# A helical minibinder against a Vibrio beta flower protein

A tyrosine stands in a loop of the target, between a methionine and a threonine. Its ring offers a binder a flat surface to lean against, while the backbone on either side offers partners for hydrogen bonds. Elsewhere the site mixes acidic, basic and nonpolar side chains. The target is a 4-fold beta flower domain-containing protein from Vibrio, and the binder is a helical minibinder of 82 residues.

Target sequence: MKSVWTWSGKSLGYIDGEDLWTNKGKHIGKFYEGEIYCSKGTYIGEIMDGERLIYCQEKKHLKSAPFRPYKDQATIKACNDFAGYAMYTGYQGFPDVAQN

Starting design: SYRFVLAMSDEEVARFVKSLSDEELERVIDFLQQQNRALYAAGLQDSELGLRIMRFLHIAHKEMTRRRLARRGLGGPAALAQ

The predicted pose of the binder on its target:
Amino acid sequence: MKSVWTWSGKSLGYIDGEDLWTNKGKHIGKFYEGEIYCSKGTYIGEIMDGERLIYCQEKKHLKSAPFRPYKDQATIKACNDFAGYAMYTGYQGFPDVAQN
Amino acid sequence: SYRFVLAMSDEEVARFVKSLSDEELERVIDFLQQQNRALYAAGLQDSELGLRIMRFLHIAHKEMTRRRLARRGLGGPAALAQ
Repeated sequence: MKSVWTWSGKSLGYIDGEDLWTNKGKHIGKFYEGEIYCSKGTYIGEIMDGERLIYCQEKKHLKSAPFRPYKDQATIKACNDFAGYAMYTGYQGFPDVAQN
Repeated sequence: SYRFVLAMSDEEVARFVKSLSDEELERVIDFLQQQNRALYAAGLQDSELGLRIMRFLHIAHKEMTRRRLARRGLGGPAALAQ
């Protein structure tokens, strides 16, 4: 299980296998070929710098097969926040709807 | 060992990263990410070196994205129609 943060340095959740979970235990994404997709099969972002979530605007059209989210898991303690990284041109923060 | 990062223009960086194999580009990205994390931990992310490393990383990530999309026919994952 590997903790992850947003690009701005906020603790978000963790990766367990190919699945992205929030600190509140919500299954919000699956990894396919290094990109993260929501349950409707829409690209929602990726990991950069090993542990930070970011969204690449050029990848907005990527799709995967849809999936049914797993049942909610227990809330876990958030990790300490980090300082935010400066944003790259053509990128943006991980979508808010995916963080819930 | 960071003097080349400070000396290169954006155009020189772009040519350099395009000349690298995928494996070489991944190693350069990993190395610079390590330096970037160290600078952030020291509060030096806004130094001249920190800003240049971030720009280098940006150009390198754009090239890696270009390569990955080109391999997928610019249409995304194999599950999408071409």

The tyrosine is target Y88. At the start, the binder's fourth helix meets it with M54 and H58, then continues past the target with H61, R68 and R72. The third helix sets Q33 and R37 against target D49, and Y40 against target Y85.

Every structure and binding outcome here is a computed prediction, with no measurement behind it. Each round makes its substitutions in the best design so far.

## Round 1: L57Y

In predicted binding, L57Y versus the starting design ends with the advantage to the starting design. Binder L57, on the fourth helix, only grazes target Y88, and with tyrosine in its place the binder has no reliably modelled position. The larger ring may be hard to accommodate beside the target loop. Leucine stays.

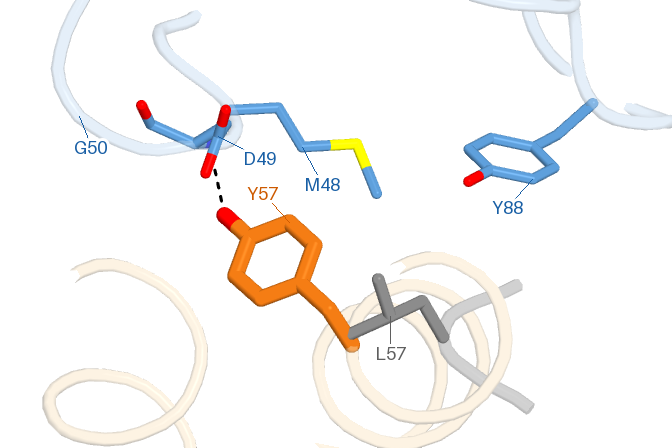
L57Y near target M48, D49, G50 and Y88, with the old side chain in gray, the new one in orange and target residues in blue. Each close-up shows one of several predicted models, with close polar atoms joined by dashes; a bond that most other predictions lack is treated as absent in the text.

## Round 2: L57V

In silico, the L57V variant's affinity improves over that of the starting design. Valine brushes target Y88 as lightly as leucine does. Farther along the helix, binder L69 comes to rest against target E58, while binder R72 loses its hydrogen bond to the backbone of target E33. These contacts do not clearly explain the gain. L57V is carried forward.

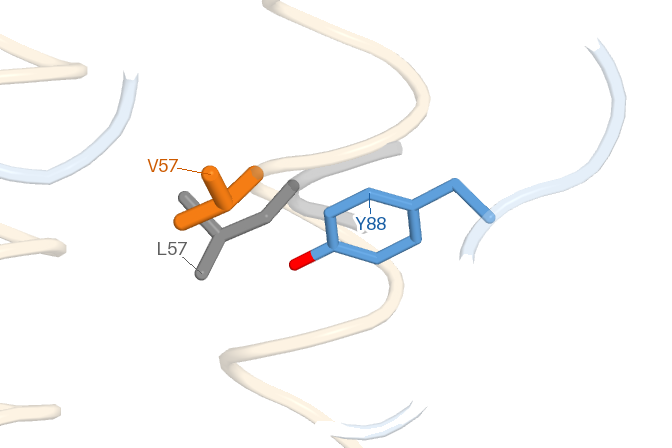
L57V beside target Y88.

## Round 3: H58Q

H58Q greatly weakens predicted affinity for the target. Binder H58 lies against target Y88 and T89 and forms a hydrogen bond with the T89 backbone. The glutamine variant cannot be placed with confidence. Glutamine can make similar hydrogen bonds but is more flexible, and it may lack support among these particular binder neighbours, M54 and V57. The substitution is set aside.

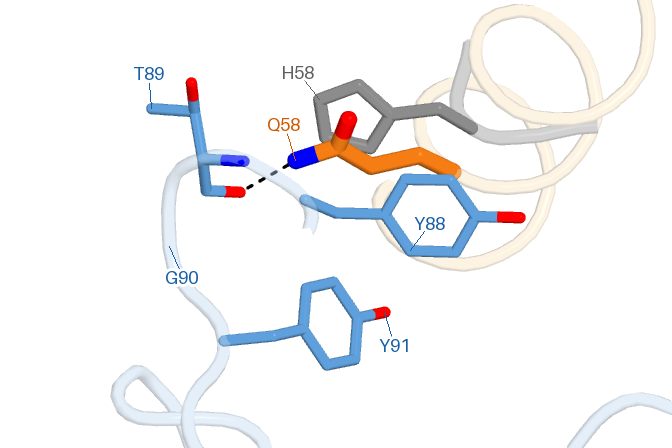
H58Q with target Y88, T89, G90 and Y91.

## Round 4: R68V

For this binder, R68V is predicted to hinder binding severely. Binder R68 starts out near the like charge of target K59, but in the best design so far it forms a salt bridge with target E35 and a hydrogen bond to the backbone of target E33. Valine has neither the reach nor the charge for this, which probably explains why no dependable complex emerges. Arginine stays.

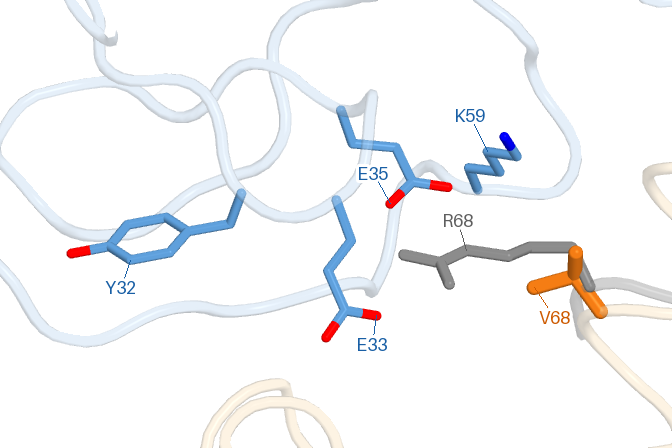
R68V, laid onto the earlier design's pose, with target Y32, E33, E35 and K59.

## Round 5: H61W+R72V

Following H61W+R72V, computed affinity decreases sharply relative to the best design so far. Binder H61 rests on target M48, while binder R72 pairs with target E35 and lies along target L62. The variant's placement is uncertain. Tryptophan may crowd the methionine, and valine removes a charge that suits the glutamate, but this round cannot separate the effects. Neither substitution is kept.

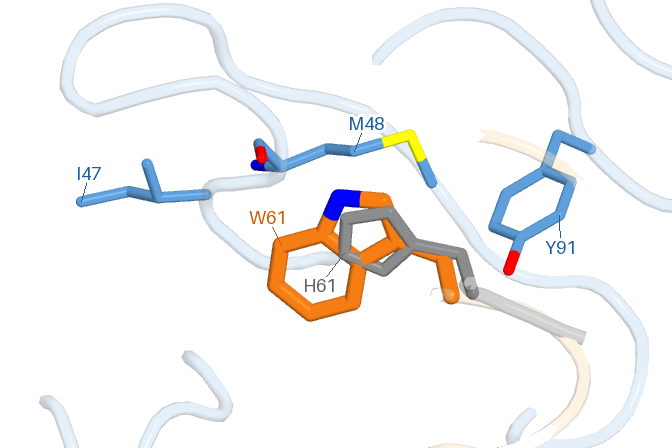
H61W, laid onto the earlier design's pose, with target I47, M48 and Y91.

## Round 6: H61T

The expected effect of H61T is that binding gets much weaker. The binder gives up the histidine ring that covers target M48, and no convincing bound arrangement remains. Threonine is probably too short to replace that contact, and its branching next to the backbone suits a helix poorly. H61 is retained.

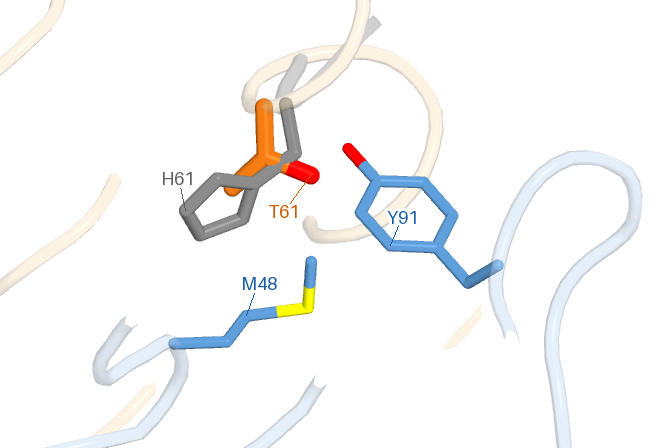
H61T, laid onto the earlier design's pose, with target M48 and Y91.

## Round 7: M54H

M54H versus the best design so far gives a large advantage in predicted binding to the variant. On the fourth helix, histidine sits against target A86 and Y88, just as methionine does. Elsewhere, binder R68 gains contact with target E33 and binder L69 leaves target E58. A compact, polar ring may suit this loop better than a flexible, nonpolar chain, although the contacts do not account for so large a change. M54H is carried forward alongside L57V.

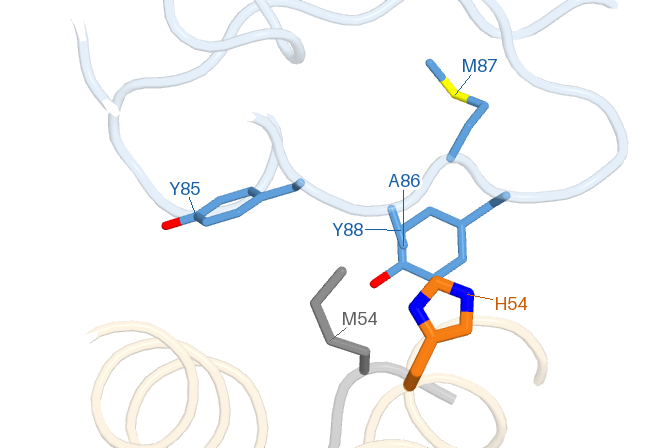
M54H with target Y85, A86, M87 and Y88.

## Round 8: Q33K+G76I

Q33K+G76I markedly weakens modelled affinity for the target. Binder Q33 leans on target D49 from the third helix, whereas binder G76 lies in a loop without lasting target contact. Lysine might seem a natural partner for aspartate, yet the variant finds no well-defined position. A new positive charge near binder R37 could be responsible, as could the loss of glycine's flexibility. Both substitutions are dropped.

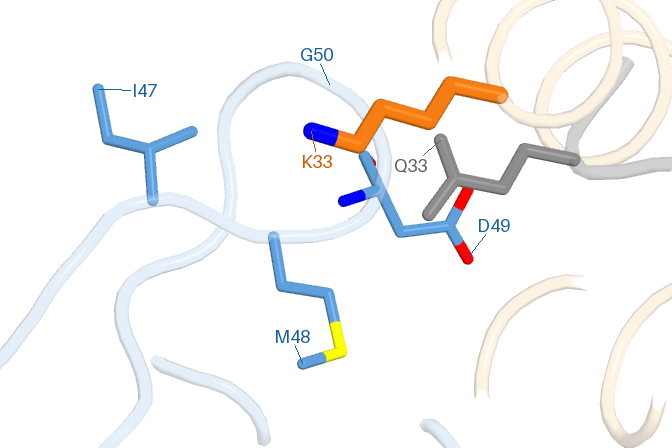
Q33K with target I47, M48, D49 and G50.

## Round 9: Q33A

In silico, the Q33A variant's affinity declines relative to the best design so far. Alanine still touches target D49, though it offers less surface than glutamine and no polar group. Across the interface, binder R68 loses its packing and salt bridge with target E33, while binder L69 regains target E58. The cost may therefore be partly local and partly a shift in how the binder sits. Q33 stays.

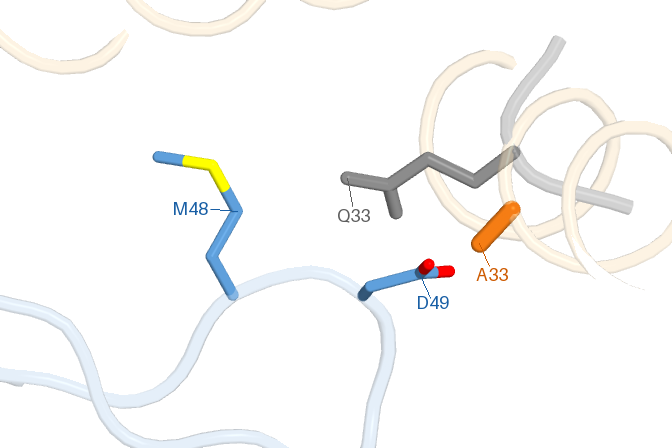
Q33A with target M48 and D49.

## Round 10: V57L+H58Q

V57L+H58Q greatly improves predicted affinity for the target. The restored leucine now sits properly against target Y88, which valine only skims. Binder Q58 keeps histidine's contacts with target Y88 and T89, including the backbone hydrogen bond, and adds a hydrogen bond to the T89 side chain. Nearby, binder H54 gains a hydrogen bond to the backbone of target M87, and binder H61 extends to target Y88 and Y91. Binder R68 loses its packing against target E33.

Earlier, leucine ranks below valine and H58Q alone fares badly, but both comparisons have methionine at binder position 54. The reversal suggests that H54, L57 and Q58 fit the loop as a group, so neither substitution earns the credit alone. Both are carried forward.

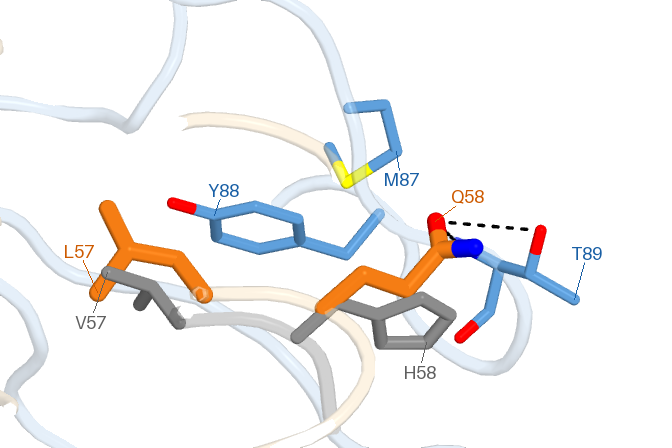
V57L+H58Q with target M87, Y88 and T89.

## Round 11: R37F

For this binder, R37F is expected to hinder binding greatly. Binder R37 reaches from the third helix to lie against target D49 and form a salt bridge with it. Phenylalanine leaves the complex poorly defined, plausibly because a nonpolar ring offers the carboxylate nothing in return for shielding it from water. Arginine is kept.

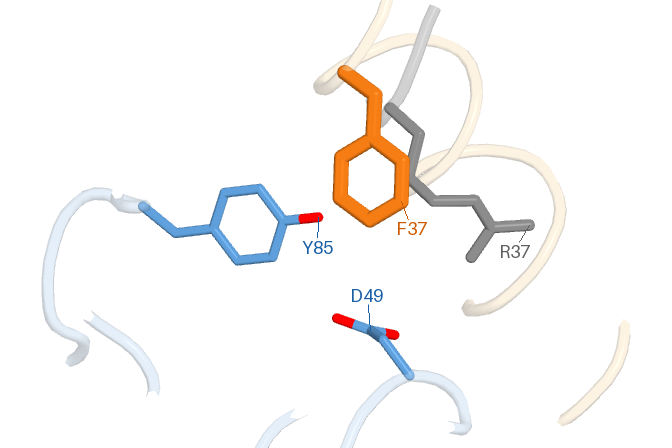
R37F with target D49 and Y85.

## Round 12: L74R

Following L74R, computed affinity is maintained at about the level of the best design so far. Binder L74, in the loop after the fourth helix, touches target L62, whereas arginine finds no consistent partner. That nonpolar contact appears to contribute little. With no clear gain, leucine stays.

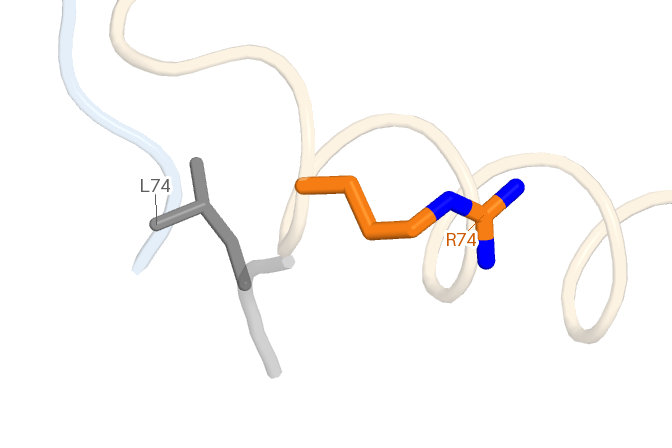
L74R, with the old binder laid onto the new pose and no target residue close enough to be drawn.

## Round 13: Y40L

The predicted effect of Y40L is that binding gets far weaker. Binder Y40 lays its ring against target Y85 and forms a hydrogen bond to the backbone of target A86. The leucine variant has no trustworthy bound position. Leucine lacks both ring and hydroxyl, so nonpolar bulk alone seems insufficient here. Tyrosine is retained.

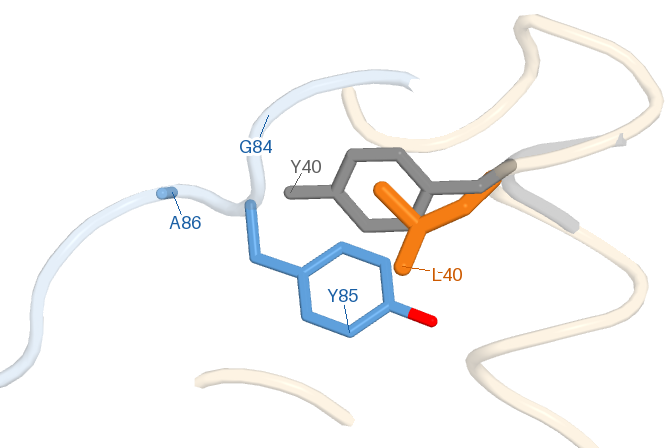
Y40L, laid onto the earlier design's pose, with target G84, Y85 and A86.

## Round 14: R72W

Between R72W and the best design so far, the advantage in modelled binding goes to the existing design. Binder R72 forms a salt bridge with target E35 and a hydrogen bond with target Y37, both strand residues. Tryptophan gives these up for a glancing contact with target L62, apparently a poor exchange for complementary charge. R72 stays.

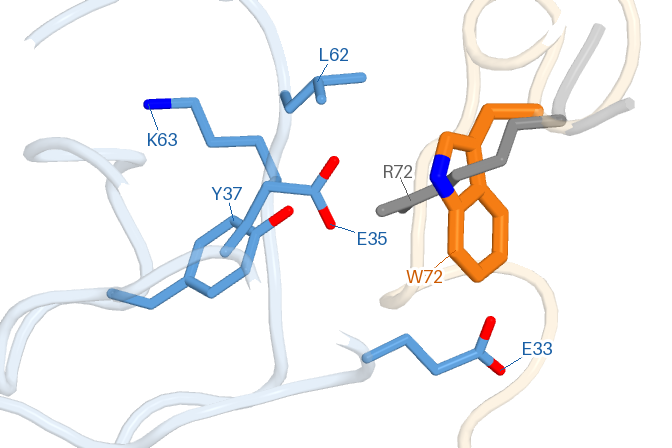
R72W with target E33, E35, Y37, L62 and K63.

## Round 15: Y40F+Q58V

In silico, the Y40F+Q58V variant's affinity declines steeply relative to the best design so far, and its position on the target is unresolved. Phenylalanine keeps a ring for target Y85 but lacks the hydroxyl for the backbone of target A86. Valine removes the amide through which binder Q58 bonds to target T89. Lost hydrogen bonding is a reasonable explanation, though the share of each substitution is unknown. Neither is kept.

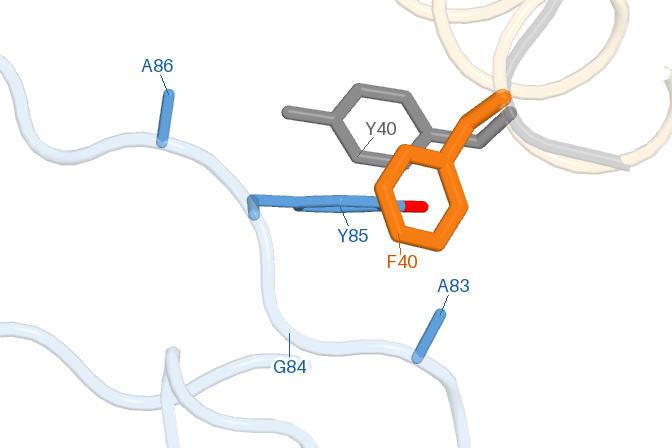
Y40F, laid onto the earlier design's pose, with target A83, G84, Y85 and A86.

## Round 16: G75Y

G75Y leaves predicted affinity for the target essentially as it is. Neither glycine nor tyrosine at this position in the binder's loop makes a persistent target contact. Binder R68 again settles against target E33, without evident benefit. The position seems to have room for a ring but no partner for it, and glycine stays.

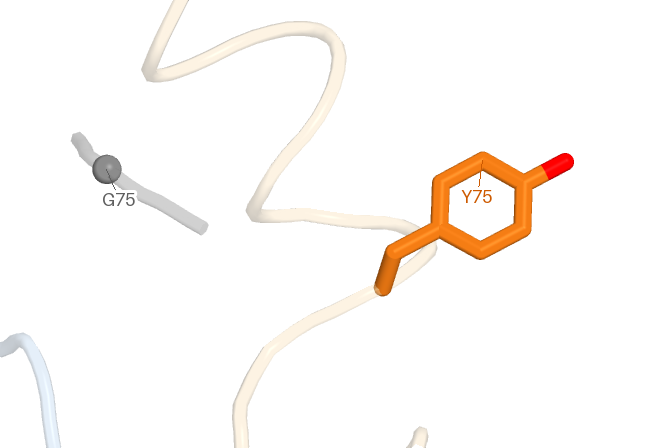
G75Y, with the old binder laid onto the new pose and no target residue near enough to be drawn.

## Round 17: L57P

For this binder, L57P is predicted to hinder binding severely. Binder L57 lies against target Y88, and the proline variant cannot be reliably seated. Proline lacks the backbone hydrogen that a helix needs, so it probably distorts the stretch carrying binder H54 and Q58 as well. The substitution is discarded.

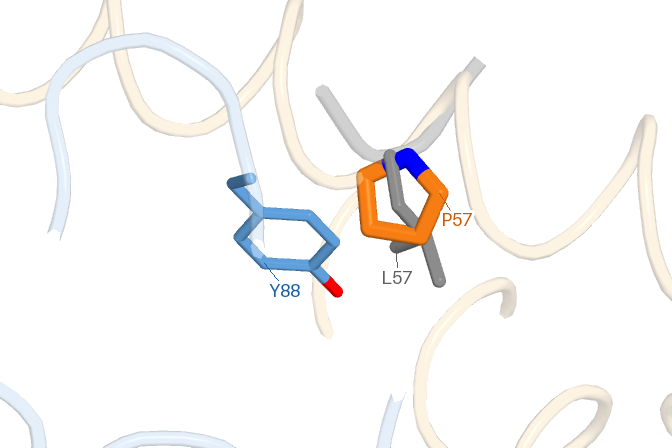
L57P beside target Y88.

## The resulting design: M54H+H58Q

The best design overall comes from round 10, and its predicted binding is far better than that of the start, with a confidently modelled interface. Because position 57 returns to leucine, it differs from the start only by M54H+H58Q.

Final design: SYRFVLAMSDEEVARFVKSLSDEELERVIDFLQQQNRALYAAGLQDSELGLRIHRFLQIAHKEMTRRRLARRGLGGPAALAQ

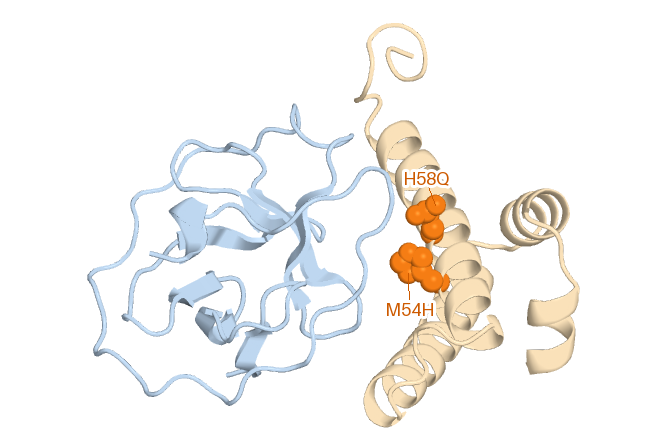
The whole final complex, with the target in pale blue, the binder in pale orange and the side chains of M54H+H58Q as orange spheres.

## What this target wants from a binder

The predictions favor a binder that both covers target Y88 and forms hydrogen bonds with the loop around it. Binder H54, L57, Q58 and H61 meet the ring, while binder Y40, H54 and Q58 bond to the backbone of target A86, M87 and T89, respectively. Binder positions 54, 57 and 58 are best chosen together, as a polar ring, an aliphatic side chain and an amide. Position 40 favors tyrosine, and position 61 favors histidine, which also reaches target M48 and Y91.

The target's acidic residues favor long, positive partners: binder R37 for target D49, with Q33 alongside it, binder R68 for target E33 and E35, and binder R72 for target E35. Binder T65 and L69 also touch target E58, but their preferences are untested.

The predictions argue against replacing those arginines with nonpolar residues, shortening binder Q33 or H61, removing the groups that bond to the target loop, or putting tyrosine or proline at binder position 57. Binder loop positions 74 and 75 tolerate the substitutions tried but gain nothing clear from them.